# Nanobody replacements against a Runella DUF5615 family protein

The target was a DUF5615 family PIN-like protein from Runella, possibly a single domain of it.

Target sequence: MIVCDENLSQRWINLLTGNGYEFFSIREHLAGISDTEVTQIAIDKNALILTEDKDFGDIVFAQNIKKVSVVLLRYNQPDYETVSQFLLATLQEHFKSEEHCFYTIIENDRTSWNQN

Starting nanobody (both chains are numbered sequentially, without an antibody scheme): QVQLQESGGGLVQPGGSLRLSCIASGRTSGINRLGWFRQVPGKERTFVSGIFTRSEATYYVNSVKGRFTISRDRAKNTVYLQMNSLKPEDTAVYYCAANDRRLNENYWGQGTQVTVSS

A model of the two together, with the target as the first chain:
Amino acid sequence: MIVCDENLSQRWINLLTGNGYEFFSIREHLAGISDTEVTQIAIDKNALILTEDKDFGDIVFAQNIKKVSVVLLRYNQPDYETVSQFLLATLQEHFKSEEHCFYTIIENDRTSWNQN
Amino acid sequence: QVQLQESGGGLVQPGGSLRLSCIASGRTSGINRLGWFRQVPGKERTFVSGIFTRSEATYYVNSVKGRFTISRDRAKNTVYLQMNSLKPEDTAVYYCAANDRRLNENYWGQGTQVTVSS
């Protein structure tokens, strides 16, 4: 299960649909709720949060390091295919490993091996 | 704690092929990603390809996608980079890399030179 943050671009929701991932869109169902409420929804659903908002992703993970996983996307438009490839590989690893409570930043930067 | 040893570099003509190998040893049980980076003198080390250790999902920088293939032999603790259709711009020192996510540690090999020239 993936919780898609309110500001997540539709292209990523379309990618999830095209690859058979189950997701819950905050924008579609619960637009305007607080960050705390989004975080609790993700915890209740045993879901990871997919976001493009660095401040939201950093704060959510830091406050809930034992309870929530976060994937943050940071990219430029020309690199969509590369970011898509990295996102799909990351999701496959997440659901295969059954590891929880991690923070992953996916960037178009060739130096993106480093994690926070 | 983790040692990485590359091999398989060398001189090859444009359009040729090389296969790089990297043997991992030491405390490898926590390694969640293996991969390859490359460095041209005077520039920063840049990502080439990676593989996740559990799912074995692979990913590549666009400039090598379709030409390079990363793979792994779990029994030998070895990761490979098959490099086909090599171009002069692929000339670099290639480094094997490992990441232990729980320790937030990156490990690097010493590098192997790949030279693509007439």

All structures and binding effects here were computed rather than measured, and they could be mistaken.

## Trial 1: E105->Y

With E105->Y in the binder's CDR3, the predicted verdict for binding was essentially no change. Neither glutamate nor tyrosine kept up a contact with the target. Trading a negative charge for an aromatic ring probably mattered little because neither had a partner there. The starting nanobody remained the best design so far.

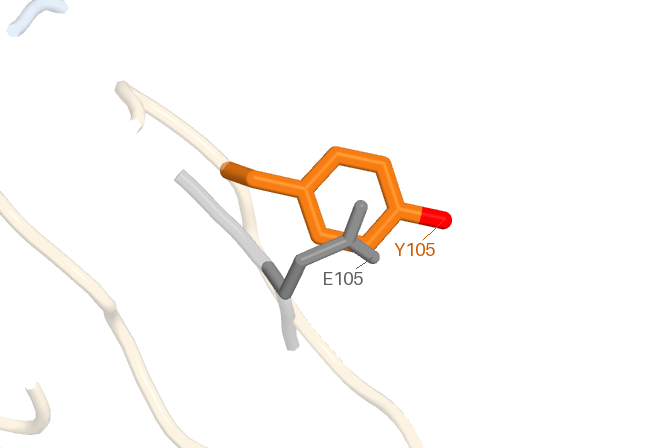
E105->Y is shown with no target residue near enough to draw; close-ups color the old side chain gray, the new one orange and target residues blue. In every panel, a dashed line is a polar contact in that particular model; the description keeps to bonds found in a majority of the models.

## Trial 2: T58->Q

The CDR2 variant T58->Q was predicted to bind less strongly than the best design so far. Threonine had only grazed the target's A89, yet with glutamine the binder could not be placed with confidence. So faint a contact did not explain the loss, though the branched threonine may have helped shape this stretch of CDR2. T58 stayed.

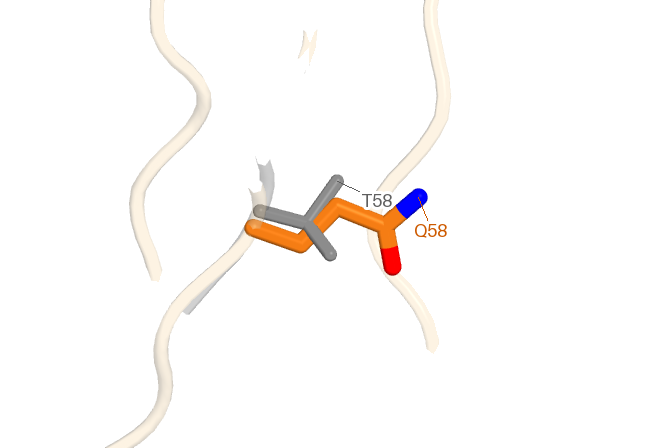
T58->Q is shown with no target residue close enough to be drawn.

## Trial 3: S55->D

For S55->D in CDR2, the predicted call was sharply reduced binding. Serine had rested against the target's Q92 and K96 and hydrogen-bonded to its E93 through both backbone and side chain. The aspartate variant had no reliable bound arrangement. A serine hydroxyl can donate a hydrogen bond to glutamate, whereas a charged aspartate cannot and would be expected to repel it. The replacement was discarded.

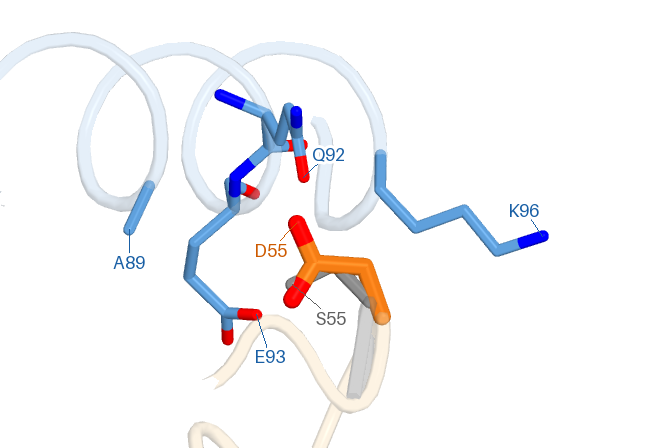
S55->D is overlaid on the earlier design's pose, with target residues A89, Q92, E93 and K96.

## Trial 4: R54->M

Carrying R54->M in CDR2, the binder formed a predicted interaction stronger than that of the best design so far. Arginine had merely brushed the target's E93, K96, S97 and E99. Methionine settled against K96, and its backbone hydrogen-bonded to E93. An uncharged side chain may have lain more easily along the hydrocarbon part of the lysine, letting the loop approach E93. This variant became the best design so far.

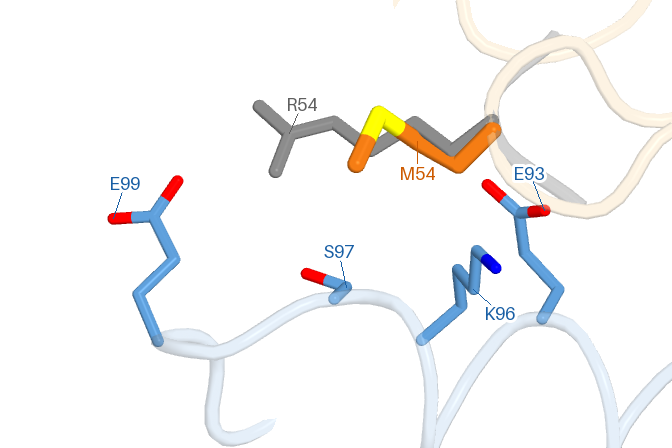
R54->M is shown with target residues E93, K96, S97 and E99.

## Trial 5: R33->Q

R33->Q in CDR1 left predicted binding about the same. Arginine had lain against the target's W113 and hydrogen-bonded to its backbone; glutamine kept the packing without the bond. Meanwhile, the binder's R101 moved from the target's F102 to its C101. The result suggested that neither the positive charge nor that hydrogen bond was essential. The replacement was not adopted in this trial.

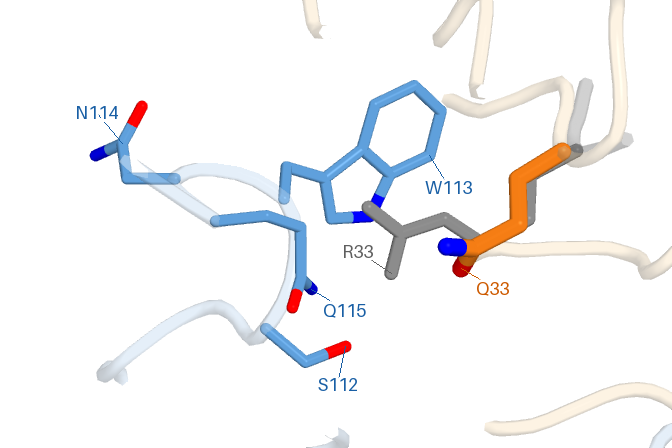
R33->Q is shown with target residues S112, W113, N114 and Q115.

## Trial 6: N32->T, R33->Q and N99->Y

When N32->T and R33->Q in CDR1 were combined with N99->Y in CDR3, the predicted verdict was no appreciable change. Threonine skimmed the target's E93, as asparagine had. Q33 again kept contact with the target's W113 without arginine's hydrogen bond, and Y99 leaned on W113 just as N99 had. The binder's Y59 also gained a hydrogen bond to that tryptophan.

The three replacements might each have been neutral, or their effects might have canceled. The best design so far still carried only R54->M.

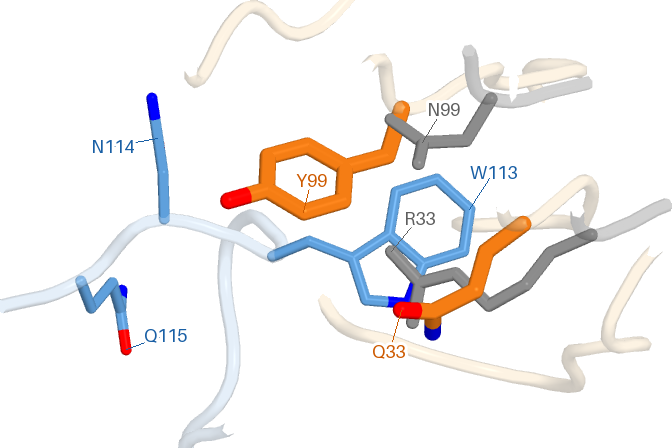
R33->Q and N99->Y are shown with target residues W113, N114 and Q115.

## Trial 7: R33->Q, F52->Y and M54->I

The variant combining R33->Q in CDR1 with F52->Y and M54->I in CDR2 appeared, in the predictions, to bind more strongly than the best design so far. Tyrosine preserved phenylalanine's contacts with A89, T90 and E93 on the target helix and added a hydrogen bond to T90, which its extra hydroxyl could supply. Isoleucine retained the backbone bond to E93 and nestled against E93 and S97 as well as K96. Q33 stayed against the target's W113 without arginine's bond, and the binder's S55 lost contact with K96.

Since R33->Q alone had been neutral, the CDR2 pair was the likelier source of the gain, but neither member was isolated. All three were carried forward.

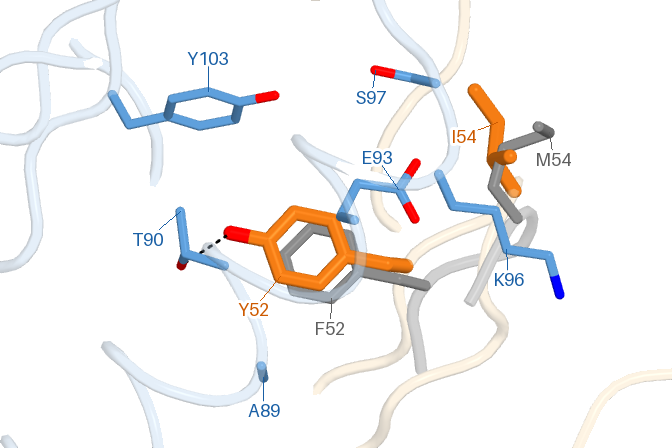
F52->Y and M54->I are shown with target residues A89, T90, E93, K96, S97 and Y103.

## Trial 8: N32->K, S55->D and N106->Q

For N32->K, S55->D and N106->Q, one in each CDR, the predicted call was a steep drop in binding. N32 had been only marginally in touch with the target's E93, and N106 with its W113 and N114, while S55 had contacted Q92 and hydrogen-bonded to E93. No dependable complex emerged for the variant. S55->D had been very damaging alone and could have accounted for this, leaving the other two replacements unjudged. None was kept.

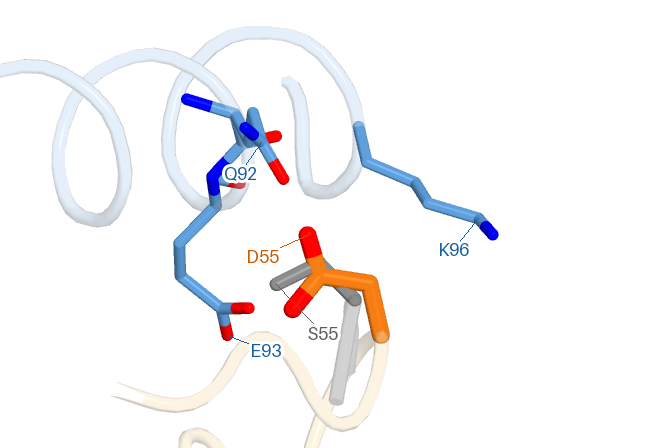
S55->D is superimposed on the earlier design's pose, with target residues Q92, E93 and K96.

## Trial 9: N104->Q

With N104->Q in CDR3, the binder's predicted interaction roughly matched that of the best design so far. Asparagine had sat against N116, the last residue of the target sequence. The longer glutamine only brushed N116 and the target's F61. Loosening this contact carried no clear cost, suggesting that it contributed little. N104 was retained.

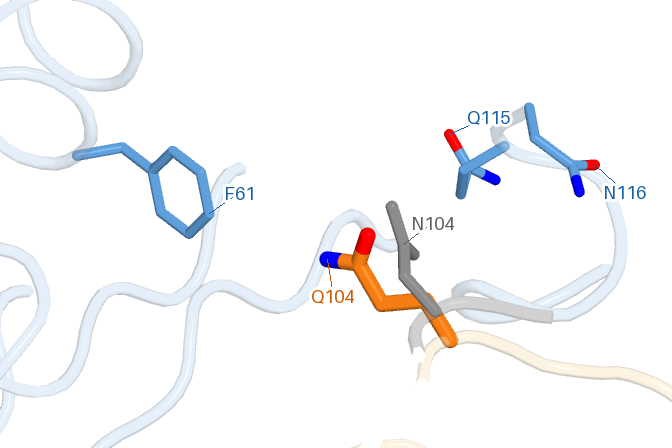
N104->Q is shown with target residues F61, Q115 and N116.

## Trial 10: G35->A, Y52->V and S55->R

G35->A in CDR1, together with Y52->V and S55->R in CDR2, badly hurt predicted binding. G35 had lightly touched the target's W113, Y52 had covered A89, T90 and E93, and S55 had been hydrogen-bonded to E93. The variant could not be positioned reliably, so its contacts were unknown.

Valine lacked tyrosine's reach and its hydroxyl for bonding to T90. Arginine, although opposite in charge to E93, may have been too bulky for serine's place. Alanine could have crowded W113. The blame could not be apportioned, and all three were dropped.

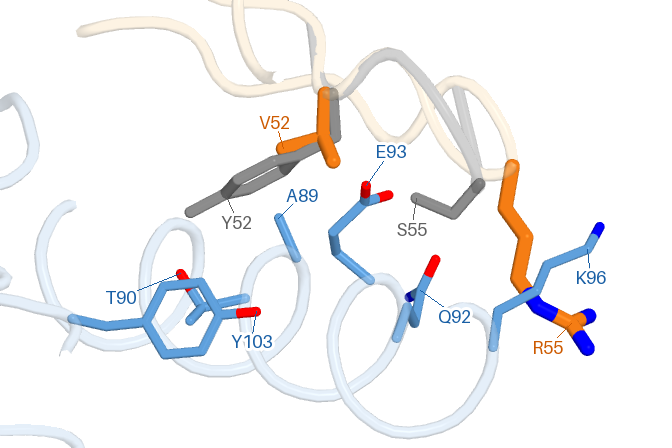
Y52->V and S55->R are laid over the earlier design's pose, with target residues A89, T90, Q92, E93, K96 and Y103.

## Trial 11: G35->T, Y59->N and N104->I

With G35->T in CDR1, Y59->N in CDR2 and N104->I in CDR3, the predicted verdict was severe impairment. Threonine lost glycine's faint contact with the target's W113, and isoleucine lost asparagine's contact with N116. N59 still reached the target's Q85 and F86, but no longer A89, which the tyrosine had also covered.

The binder also sat differently on the target. W113 parted from the binder's Q33, F37 and A97 and met N32 and Y52 instead, hydrogen-bonding to the latter. A side chain at position 35 may have displaced the tryptophan, or losing the ring at 59 may have loosened the hold on the helix. These possibilities were not separated, and the variant was set aside.

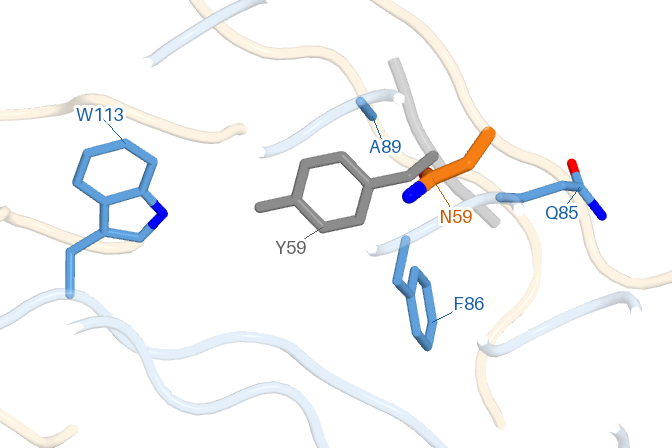
Y59->N is shown with target residues Q85, F86, A89 and W113.

## Trial 12: N99->Y

The CDR3 variant N99->Y was predicted to bind more strongly than the best design so far. Both side chains lay against the target's W113, but tyrosine offered a broader, aromatic surface that probably suited the indole ring better. In the binder's framework, F47 gained contact with W113, and K65 with the target's Q85.

The same replacement had brought no net gain in trial 6, where it came with N32->T and preceded Y52 and I54, so its value seemed to depend on the surrounding sequence. Y99 was carried forward.

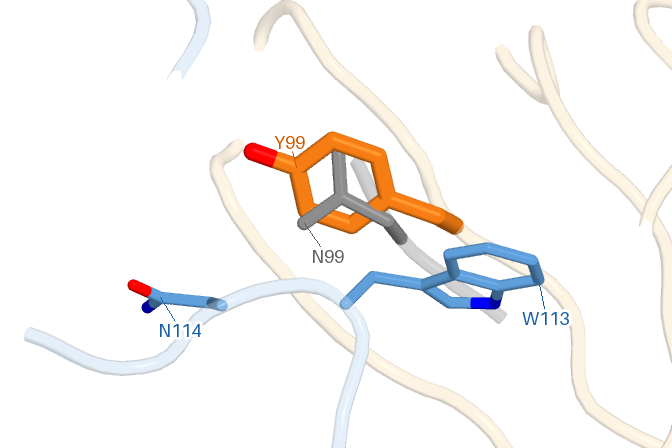
N99->Y is shown with target residues W113 and N114.

## Trial 13: Q33->E, I54->V and A97->N

For Q33->E in CDR1, I54->V in CDR2 and A97->N in CDR3, the predicted call was greatly reduced binding. E33 remained against the target's W113 and even added a hydrogen bond to it. The shorter valine kept the backbone bond to E93 and contact with E93 and K96, but lost the target's S97. N97 scarcely met W113, where alanine had fitted snugly.

Elsewhere, the binder's F47 left the target's R110, its N106 left W113, and its R102 lost a salt bridge to the target's E99. Added charge and polarity around the tryptophan may have disturbed that site, though no single replacement could be blamed. The new hydrogen bond did not offset the losses, and none of the three was kept.

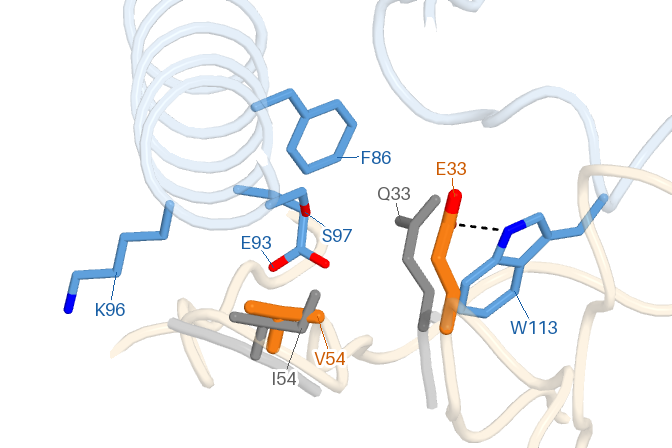
I54->V and Q33->E are shown with target residues F86, E93, K96, S97 and W113.

## Trial 14: I54->P

Carrying I54->P in CDR2, the binder had a far weaker predicted interaction than the best design so far. Isoleucine had fitted against the target's E93, K96 and S97, with a backbone hydrogen bond to E93. The proline variant gave no trustworthy pose. Proline has no backbone NH to donate and restricts the shape of a loop, so it plausibly broke the bond that methionine, isoleucine and valine had all made. I54 stayed.

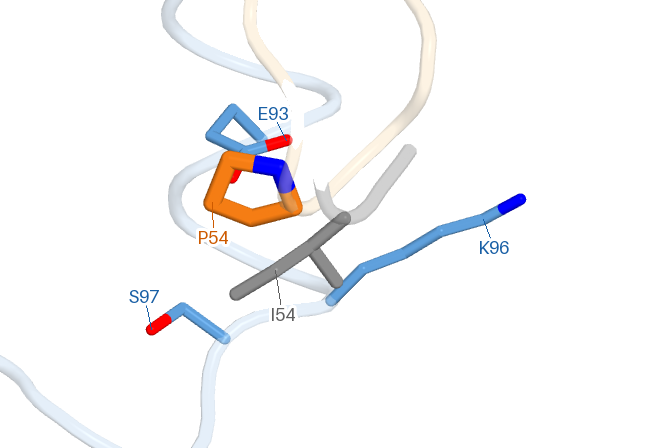
I54->P is overlaid on the earlier design's pose, with target residues E93, K96 and S97.

## Trial 15: S55->L

S55->L in CDR2 was predicted to do major harm to binding. Serine's contact with the target's Q92 and its hydrogen bonding to E93 gave way to a complex that could not be modelled with confidence. Leucine carried no charge, so repulsion could not explain every loss at this position. Aspartate, arginine and leucine were all larger than serine and all lacked its hydroxyl, suggesting a need for a small hydrogen-bond donor. S55 was retained.

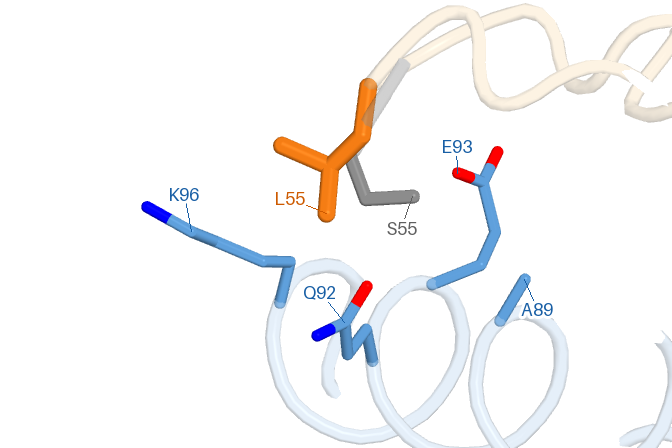
S55->L is shown with target residues A89, Q92, E93 and K96.

## Trial 16: Y99->W

With Y99->W in CDR3, the predicted verdict was impaired binding. Tryptophan kept tyrosine's contact with the target's W113 and extended to S112, but the binder's R102 lost its salt bridge to the target's E99. The larger ring system may have nudged CDR3 out of position, costing more than the added contact was worth. Y99 stayed.

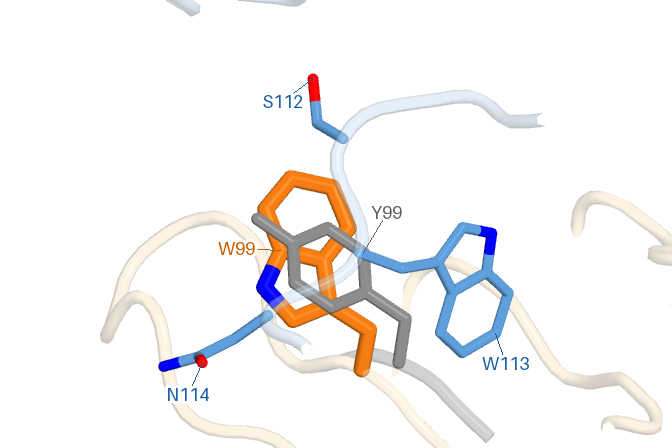
Y99->W is shown with target residues S112, W113 and N114.

## The final design

The best design overall came from trial 12 and carried R33->Q, F52->Y, R54->I (by way of methionine) and N99->Y. It was predicted to bind far better than the starting nanobody, with a confidently modelled interface.

Final sequence: QVQLQESGGGLVQPGGSLRLSCIASGRTSGINQLGWFRQVPGKERTFVSGIYTISEATYYVNSVKGRFTISRDRAKNTVYLQMNSLKPEDTAVYYCAAYDRRLNENYWGQGTQVTVSS

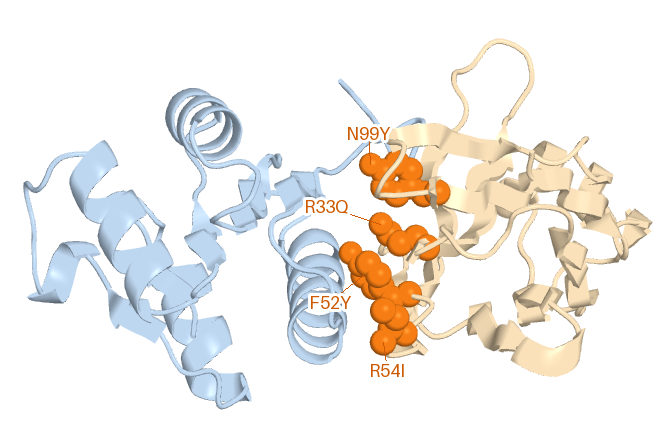
The whole final complex is shown with the target pale blue, the binder pale orange and the side chains that differ from the start as orange spheres.

## What this target wants from a binder

The predictions favored a binder that held two parts of the target. The first was the helix running from E81 to K96, met mainly by CDR2. The preferred residues were a small hydroxyl-bearing serine at 55, bonded to the target's E93, and an uncharged, hydrophobic residue at 54 whose backbone could also bond to E93. Aromatic residues at 52 and 59 covered the helix, with Y52 hydrogen-bonding to T90, although neither position was varied alone. The binder's K65 added a salt bridge to E81.

The second was the target's loop around W113. The tryptophan was surrounded by the binder's Q33, F37, F47, A97, Y99 and N106, while framework residues R45 and F47 hydrogen-bonded to the loop's backbone. Tyrosine was the best of the residues tried at 99, and either arginine or glutamine served at 33. The binder's R102 paired with the target's E99, a salt bridge missing from two weaker variants.

The predictions argued against aspartate or bulky residues at binder position 55, proline at 54, glutamine at 58 and tryptophan at 99. On the less direct evidence of combined replacements, they also favored keeping 35 and 97 small, 33 free of negative charge, and 52 and 59 aromatic. The single replacements tried at 104 and 105 offered no predicted gain.